The target is an ArsR family transcriptional regulator, and the sequence shown may be only one domain of it: MPKISTEKKDKIKEQIIFYLYSIFPKQIFTSDIAKELARDEEFIKDLLRDLEKNELVVKIKKNPQGTEYIRRSRWRISNKAHEIYQRSQKKSFTSEDI
The starting binder is a nanobody, numbered sequentially along the chain: QVQLQESGGGLVQAGGSLRLSCAASGSISEIYYMGWYRQAPGKQRELLASIYSDGDTYYADSVKDRFTISRDNAKNTVYLQINSLKPEDTAVYYCNSGDALDLSPSGDYWGQGTQVTVSS

Modelled complex:
Amino acid sequence: MPKISTEKKDKIKEQIIFYLYSIFPKQIFTSDIAKELARDEEFIKDLLRDLEKNELVVKIKKNPQGTEYIRRSRWRISNKAHEIYQRSQKKSFTSEDI
Amino acid sequence: QVQLQESGGGLVQAGGSLRLSCAASGSISEIYYMGWYRQAPGKQRELLASIYSDGDTYYADSVKDRFTISRDNAKNTVYLQINSLKPEDTAVYYCNSGDALDLSPSGDYWGQGTQVTVSS
Repeated sequence: MPKISTEKKDKIKEQIIFYLYSIFPKQIFTSDIAKELARDEEFIKDLLRDLEKNELVVKIKKNPQGTEYIRRSRWRISNKAHEIYQRSQKKSFTSEDI
Repeated sequence: QVQLQESGGGLVQAGGSLRLSCAASGSISEIYYMGWYRQAPGKQRELLASIYSDGDTYYADSVKDRFTISRDNAKNTVYLQINSLKPEDTAVYYCNSGDALDLSPSGDYWGQGTQVTVSS
């Protein structure tokens, strides 16, 4: 039996996406995401890999100088996921129907 | 600390084009992204385009067919090509960069802005 249910993992993945959306266009270390959500860093890392596989987040592979070497991984919400969530937020407005 | 200086704004007729420049200086090794915003009088500042250290780009829906962001690493300069300008594009255009290690708003760097005015 898995330690954490698929339903709970999906909820934590949603929390990760929402947090990354809230800081857009910034990018952030895996460890800082884990701290924000009060979760184990290796657990958050595994969820981020699943989210990356589904193109919902982007792993930053290059340092600021543009070389591919990075000692610590950074993440941001993907442009695709950002557009989806942004349109969803735009639908949250006061009723105009009389 | 990072200093950003915008240039290239001005008065242009509708349908025209401008190329905005943002030169970065100072502690530039900590810049993970650079972006362009604009603010018209009485409106909130809006994000137009960003370019990341990995070369990936973002464009807001309102501008993605008309605006192009690019970077010249040798000059530490980011450009925004703004085409097919409309009077509603009239605003102060701001360059922004961010330090990914400082998540507070004080970790963001802003230029002083350059005015773009589009006449009909």
Every structure and outcome described here is a computed prediction of binding; nothing was measured in an assay.

The first variant carries Y52R+L101F. In the baseline, Y52 in CDR2 rests against the target's P25 and R76 and hydrogen-bonds to the backbone of P25, while L101 in CDR3 sits against F29. From what the model says, Y52R+L101F likely diminishes binding, and by a large margin, so the baseline stays. The prediction settles on no reliable pose, so no new contacts can be read. A plausible factor is arginine's positive charge arriving near the target's R76, though L101F may contribute.

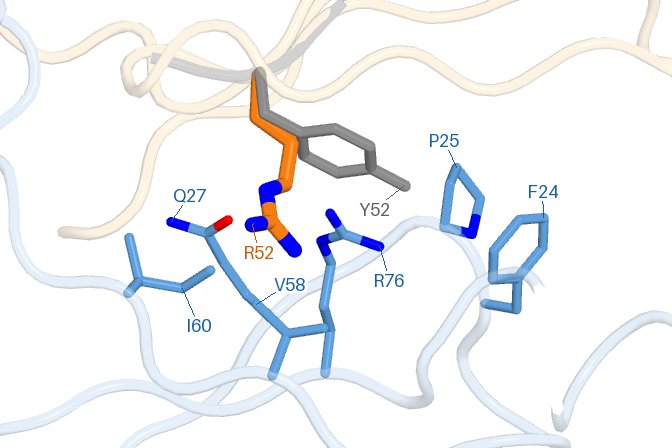
Y52R laid onto the earlier design's pose, with the old side chain gray, the new one orange and target residues including P25 and R76 blue. Dashes in these pictures mark polar contacts in a single prediction; the text counts only contacts that most of the models share.

The next variant is Y52W+S106G. Y52 has the contacts just described; S106, in CDR3, has no steady contact with the target. Y52W+S106G may render the binder, relative to the running best, far more potent at binding the target, by prediction, and it becomes the baseline. W52 keeps P25, its backbone hydrogen bond and R76, and adds F24 and N79. The larger aromatic surface probably suits this patch, even though the pose shifts and Y32, S53 and Y58 each lose a contact. G106 still touches nothing steadily, and its share is unknown.

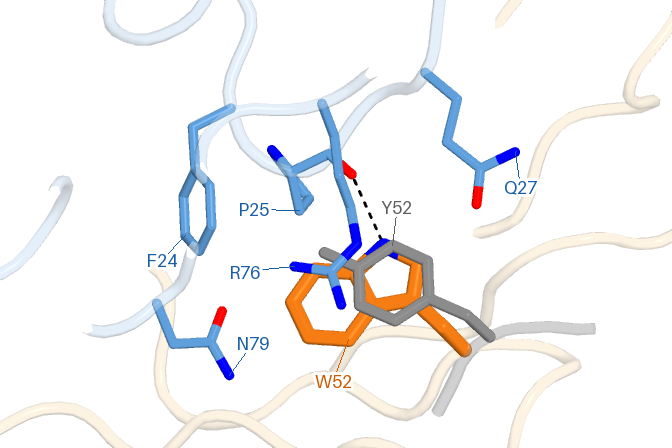
Y52W beside the target's F24, P25, Q27, R76 and N79.

W52F+L103P comes next. W52 now covers F24, P25, R76 and N79 and bonds to P25's backbone; L103 in CDR3 sits against I28. The W52F+L103P change seems to hurt predicted binding, and the baseline is kept. F52 still meets F24, P25 and R76 but loses N79 and the hydrogen bond, a likely cost of a smaller, wholly nonpolar ring. P103 stays on I28 and adds a backbone hydrogen bond to K26, so the contacts give no clear case against it.

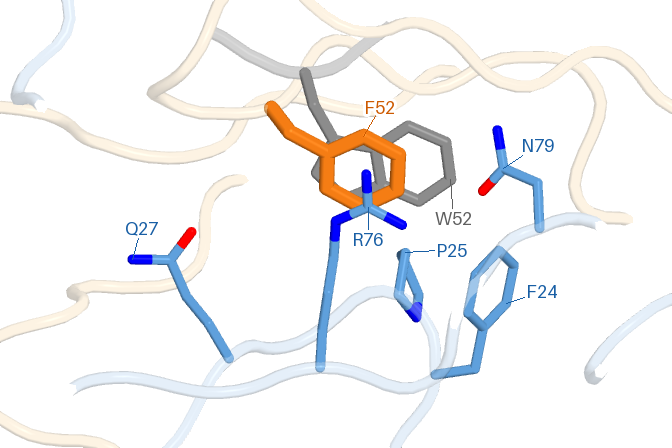
W52F beside the target's F24, P25, Q27, R76 and N79.

W52T+S104W changes the same CDR2 position and a CDR3 serine with no steady target contact. From what the model says, W52T+S104W likely diminishes binding severely, and the baseline stands. No dependable pose emerges. Threonine is small and lacks an aromatic ring, so it probably cannot replace tryptophan's surface, but the new W104 could also be disruptive.

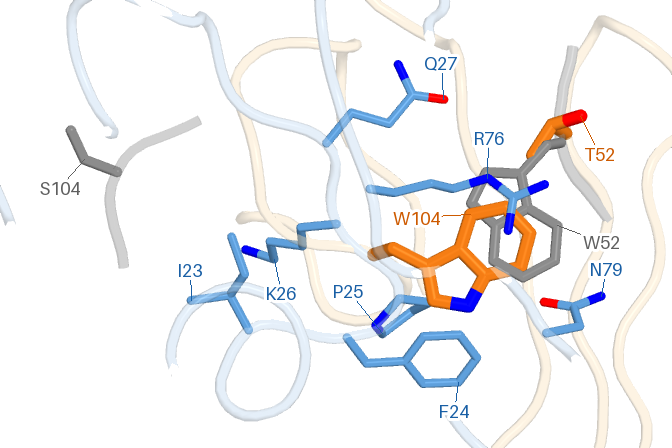
W52T and S104W laid onto the earlier design's pose, near target residues including F24, P25, K26 and R76.

The following variant pairs E30S, in CDR1, with L101F, in CDR3. E30 only grazes the target's N63 and Q65, and L101 no longer has a steady contact in this baseline. E30S+L101F may render the binder, relative to the running best, less potent at binding the target, according to the prediction, and is not carried forward. S30 touches nothing steadily, while F101 gains F29 and R74. The pose shifts and brings D61 close to the target's E83, a like-charge pairing that may cost something; otherwise the contacts do not explain the drop.

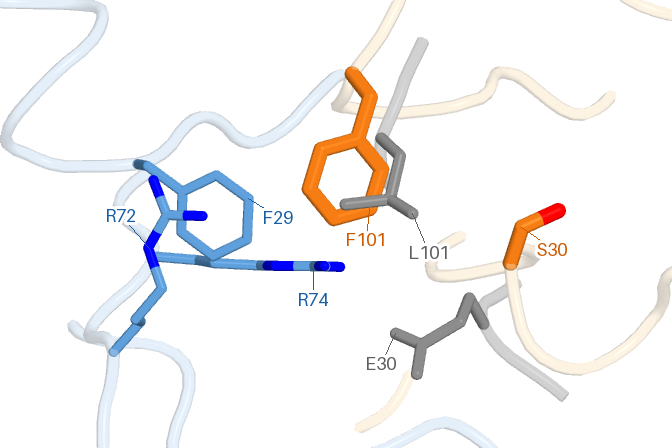
L101F and E30S, with the old binder laid onto the new pose, near the target's F29, R72 and R74.

Y58I+L103I trades two side chains that face the target: Y58 in CDR2 lies against F24 and H82, and L103 in CDR3 against I28. The Y58I+L103I change seems to hurt predicted binding badly, leaving the baseline in place. The model offers no trustworthy pose, so there are no contacts to explain the fall or divide it between the two mutations.

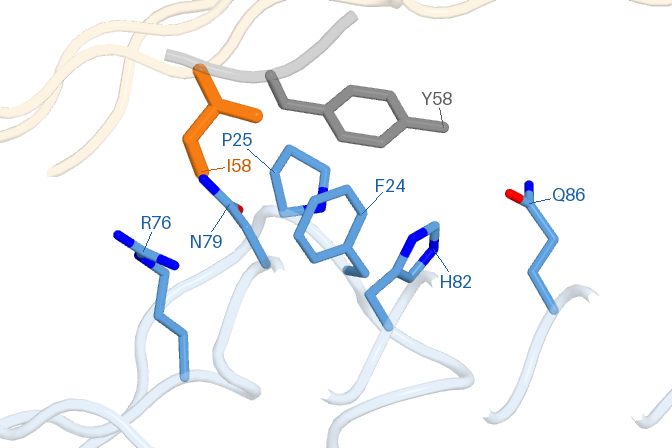
Y58I near the target's F24, P25, R76, N79, H82 and Q86.

W52F+Y58F puts phenylalanine at two neighboring CDR2 contacts. W52 spans F24, P25, R76 and N79 with its bond to P25's backbone, and Y58 covers F24 and H82. From what the model says, W52F+Y58F likely diminishes binding by a large margin, so the baseline holds. F58 keeps both of its neighbors, while F52 again lacks N79 and the hydrogen bond. That loss is the likelier reason, although the pose moves too.

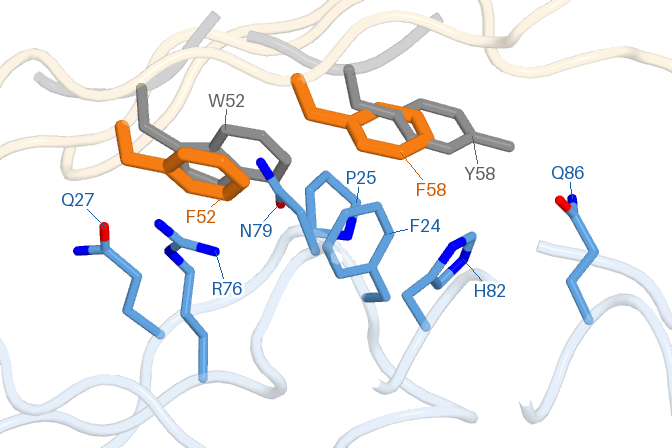
W52F and Y58F near target residues including F24, P25, R76, N79 and H82.

L101T+L103K makes the CDR3 tip more polar. L101 has no steady contact to lose; L103 sits against I28. L101T+L103K may render the binder, relative to the running best, about equally potent at binding the target, as predicted, and the baseline is retained. T101 merely brushes D32, and K103 has no steady partner. Elsewhere E30 forms a salt bridge with R74, Y32 meets N63 and S53 meets P64, gains that may offset the lost I28 contact.

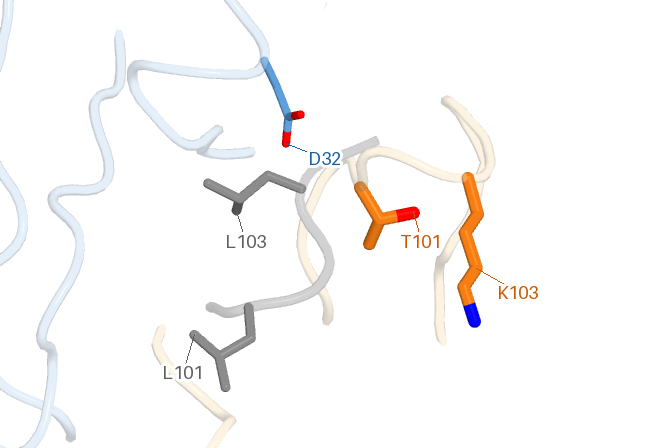
L101T and L103K, with the old binder laid onto the new pose, near the target's D32.

L101Y+D108S also falls in CDR3, where L101 is without a steady partner and D108 forms a salt bridge with the target's K26. The L101Y+D108S change seems to do almost nothing to predicted binding, and the baseline does not move. Y101 reaches F29 and hydrogen-bonds to R74, whereas S108 only skims K26. New polar and aromatic contacts may be compensating for the lost charge pair.

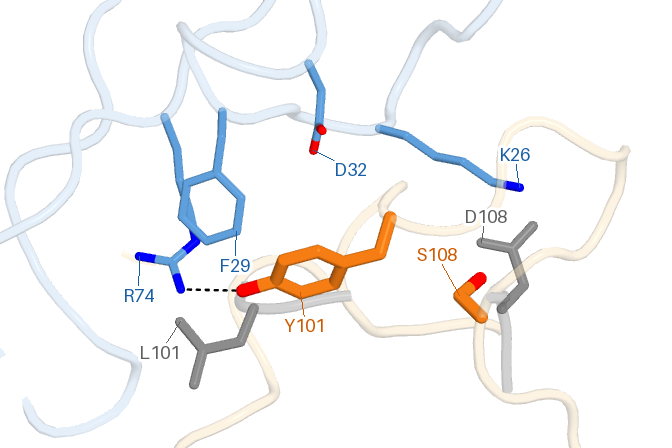
L101Y and D108S, with the old binder laid onto the new pose, near the target's K26, F29, D32 and R74.

Y58A+L101Y keeps that tyrosine and cuts back Y58, which rests on F24 and H82. From what the model says, Y58A+L101Y likely diminishes binding greatly, and the baseline stays. A58 touches only N79, and Y101 now just grazes N63 and R74. Because L101Y was tolerated alongside D108S, suspicion falls on the lost bulk at 58, but the pose also shifts and no variant isolates Y58A.

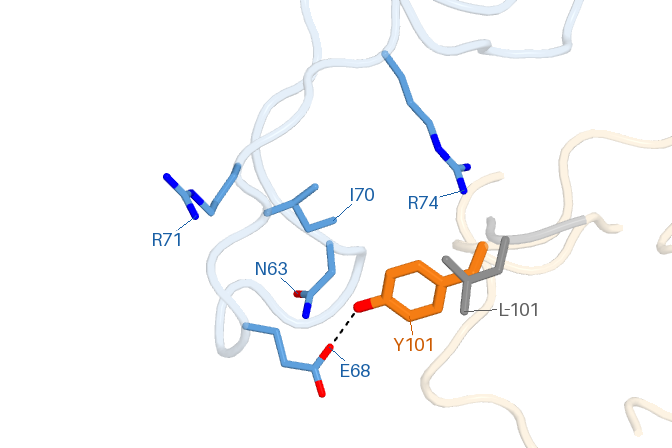
L101Y near the target's N63, E68, I70, R71 and R74.

I31S+Y59F alters CDR1 and CDR2 at two residues that have no steady contact with the target. I31S+Y59F may render the binder, relative to the running best, more potent at binding the target, in the model's estimate, and it becomes the baseline. S31 now rests on P64, and F59 lightly touches E83. In the shifted pose, the unchanged Y58 adds N79 and hydrogen bonds to H82 and E83. Those polar contacts may account for the gain, which cannot be divided between the mutations.

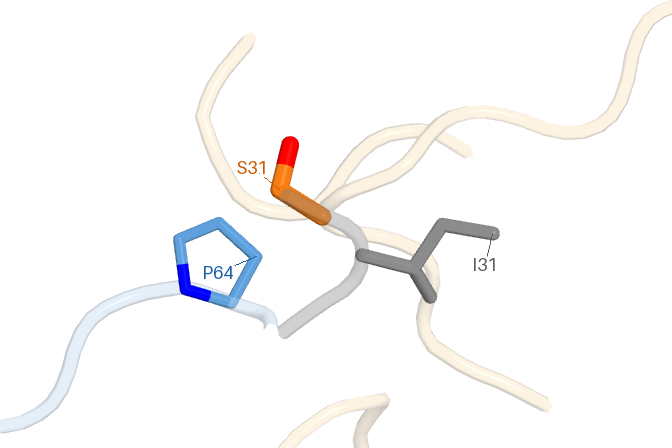
I31S beside the target's P64.

S50F+Y58L works within CDR2. S50 scarcely meets F24, while Y58 touches F24, N79, H82 and E83, with hydrogen bonds to the last two. The S50F+Y58L change seems to help predicted binding, and this variant is the new baseline. F50 covers F24 and P25; L58 gives up H82 and E83 but keeps F24 and N79 and adds R76. Around them, L47 reaches H82, D54 forms a salt bridge with R74, and T57's backbone bonds to R76. Added nonpolar surface over F24 and P25 probably outweighs the lost hydrogen bonds.

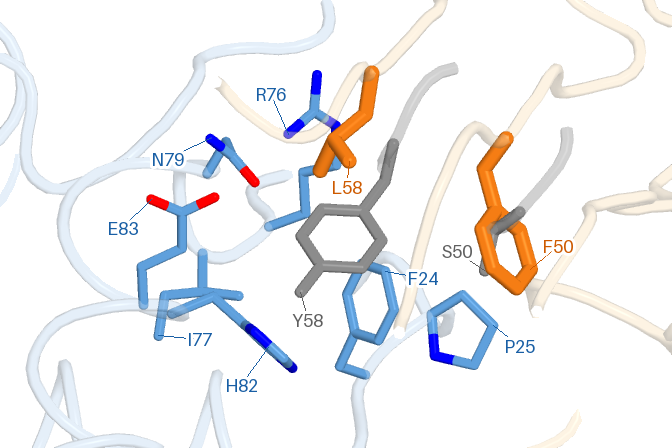
Y58L and S50F near target residues including F24, P25, R76, N79, H82 and E83.

W52F+L58H revisits two CDR2 positions. W52 now touches F24, P25, Q27 and R76 and bonds to P25's backbone; L58 covers F24, R76 and N79. From what the model says, W52F+L58H likely diminishes binding by a wide margin, so the baseline remains. F52 loses Q27 and the hydrogen bond. H58 gains H82, including a hydrogen bond, and E83, but leaves F24 and R76. Less nonpolar cover on F24 may be part of the cost.

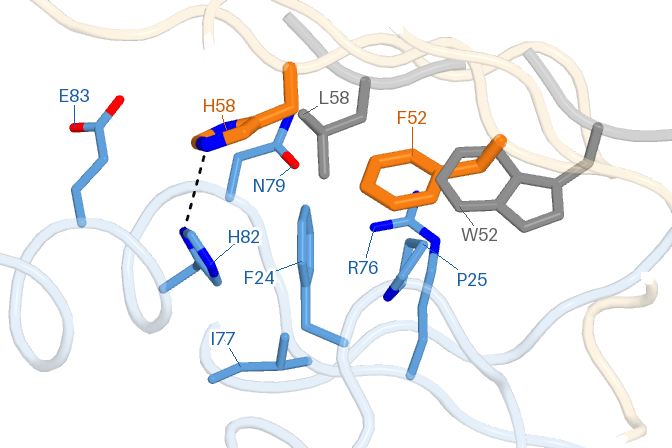
W52F and L58H near target residues including F24, P25, R76, N79, H82 and E83.

D54L+D56A removes two acids from CDR2. D54 forms a salt bridge with R74, rests on P64 and shares a backbone-to-backbone hydrogen bond with it; D56 forms a salt bridge with R76. D54L+D56A may render the binder, relative to the running best, far less potent at binding the target, by prediction, and is dropped. No pose is reliable enough to read. Neither leucine nor alanine can pair with arginine's charge, a likely reason for the fall.

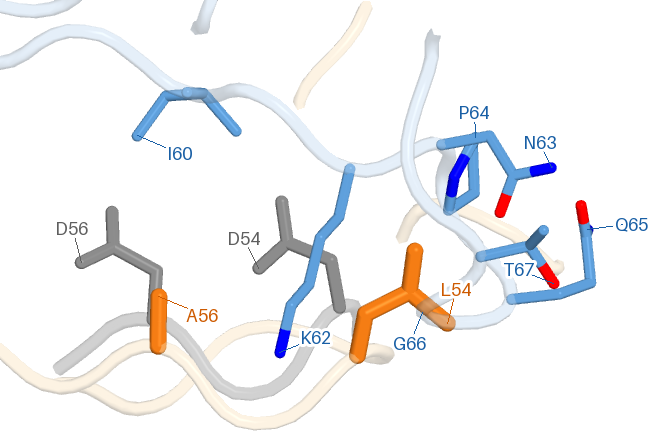
D54L and D56A laid onto the earlier design's pose, near target residues including K62, N63, P64 and Q65.

S53Y+D56S keeps D54 but changes its CDR2 neighbors. The S53 side chain hydrogen-bonds to P64's backbone, and D56 holds its salt bridge with R76. The S53Y+D56S change seems to hurt predicted binding, and the baseline is unchanged. Y53 gains contacts with Q27, N63 and P64 and hydrogen bonds to Q27 and R74, while S56 keeps only a hydrogen bond to R76. Losing a charge pair may matter, as may D54's lost contacts with P64.

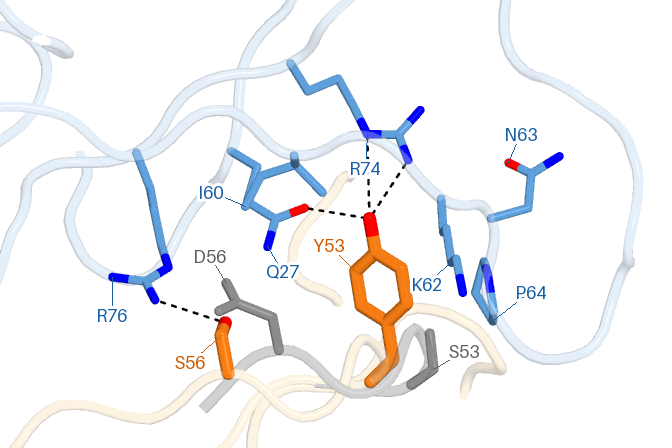
S53Y and D56S near target residues including Q27, N63, P64, R74 and R76.

D54Y+A100R joins CDR2 to CDR3. D54 has its R74 salt bridge and P64 contacts; A100 shares a backbone-to-backbone hydrogen bond with Q27. From what the model says, D54Y+A100R likely diminishes binding drastically, and the baseline stands. Again there is no pose to rely on. Tyrosine cannot supply aspartate's negative charge, and A100R adds positive charge near a basic surface; either could be responsible.

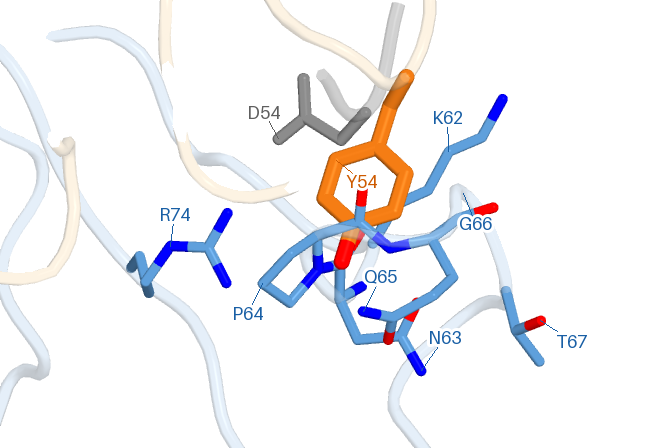
D54Y laid onto the earlier design's pose, near target residues including N63, P64, Q65 and R74.

F50V+A100W swaps a large residue for a small one in CDR2 and does the reverse in CDR3. F50 lies against F24 and P25, and A100 has its backbone bond to Q27. F50V+A100W may render the binder, relative to the running best, much less potent at binding the target, the model predicts, so the baseline is kept. V50 still meets F24 and P25, and W100 retains its bond while adding Q27, P64 and R74. Yet D54 loses its salt bridge with R74, perhaps because the bulky W100 crowds that area.

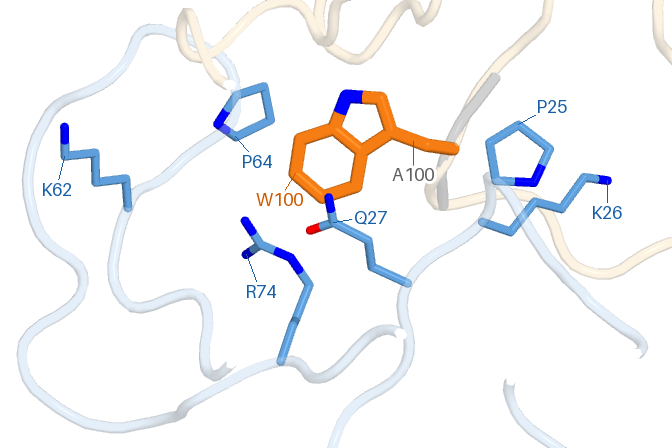
A100W near the target's P25, K26, Q27, K62, P64 and R74.

W52G+T57E targets W52, with its broad contacts and bond to P25, and T57, whose backbone hydrogen-bonds to R76. The W52G+T57E change seems to hurt predicted binding severely, and the baseline stays. Neither new residue has a steady contact, and S53 and D54 lose their bonds to P64. Glycine has no side chain to replace tryptophan's surface, a probable cause, though T57E is not isolated.

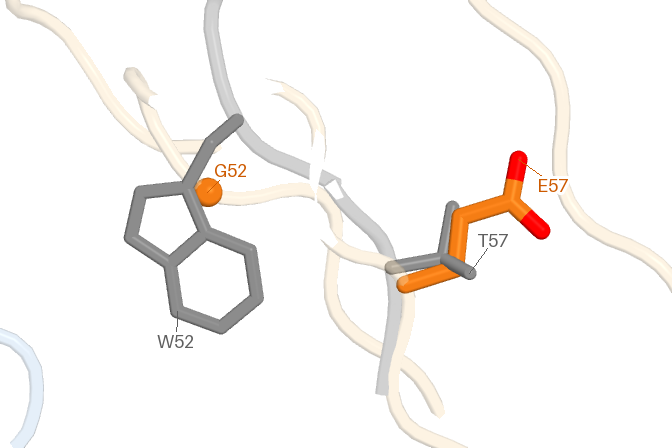
W52G and T57E, with the old binder laid onto the new pose; no target residue is close enough to be drawn.

Y33F+D54F pairs CDR1 with CDR2. Y33 lies against P25 and K26, and D54 holds R74 and P64. From what the model says, Y33F+D54F likely diminishes binding by a large margin, and the baseline is not replaced. The binder lands elsewhere: F33 meets Y85, and F54 meets E14, Q15 and F18. Swapping the acid for a nonpolar ring removes its attraction to R74, which may help explain the move.

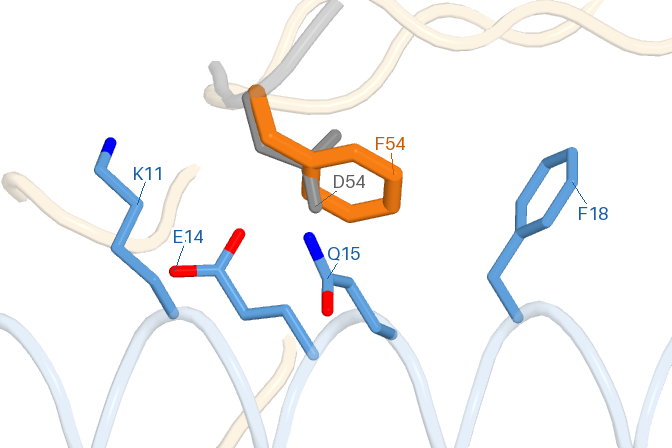
D54F, with the old binder laid onto the new pose, near the target's K11, E14, Q15 and F18.

The best design overall is therefore the S50F+Y58L variant, which also carries Y52W, S106G, I31S and Y59F and is predicted to bind far better than the start: QVQLQESGGGLVQAGGSLRLSCAASGSISESYYMGWYRQAPGKQRELLAFIWSDGDTLFADSVKDRFTISRDNAKNTVYLQINSLKPEDTAVYYCNSGDALDLSPGGDYWGQGTQVTVSS

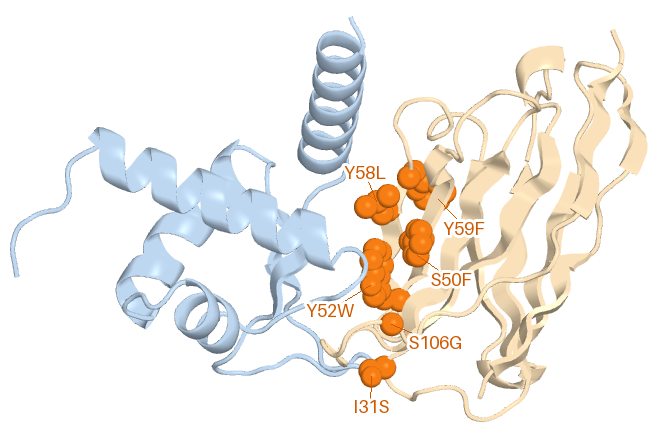
The whole final complex, target pale blue and binder pale orange, with the side chains that differ from the start as orange spheres.

For this target, the predictions favor a CDR2 that joins nonpolar bulk to well-placed negative charge. Position 52 wants tryptophan, over F24, P25 and R76: every replacement tried there fared worse, phenylalanine included, though always with a partner mutation. Position 50 favors phenylalanine against F24 and P25. Position 58 needs a side chain that covers F24; leucine works alongside F50, while isoleucine, alanine, phenylalanine and histidine all appeared in losing pairs.

Aspartate is the safest choice at 54, facing R74 and P64, since each uncharged replacement coincided with a large predicted loss. It is also preferred at 56, facing R76, with less certainty because both tests there changed a neighbor too. Serine at 31, against P64, came with a gain it shares with Y59F.

CDR3 is more forgiving in places: threonine or tyrosine at 101, lysine at 103 and serine at 108 appeared in pairs that scarcely changed the prediction. At 100, small alanine is the cautious choice, as arginine and tryptophan both accompanied large losses. Above all, avoid shrinking W52, removing the acid at 54 or placing positive charge against the target's arginines. Nor should new contacts be trusted by themselves: several variants gained them and were still predicted to bind less well.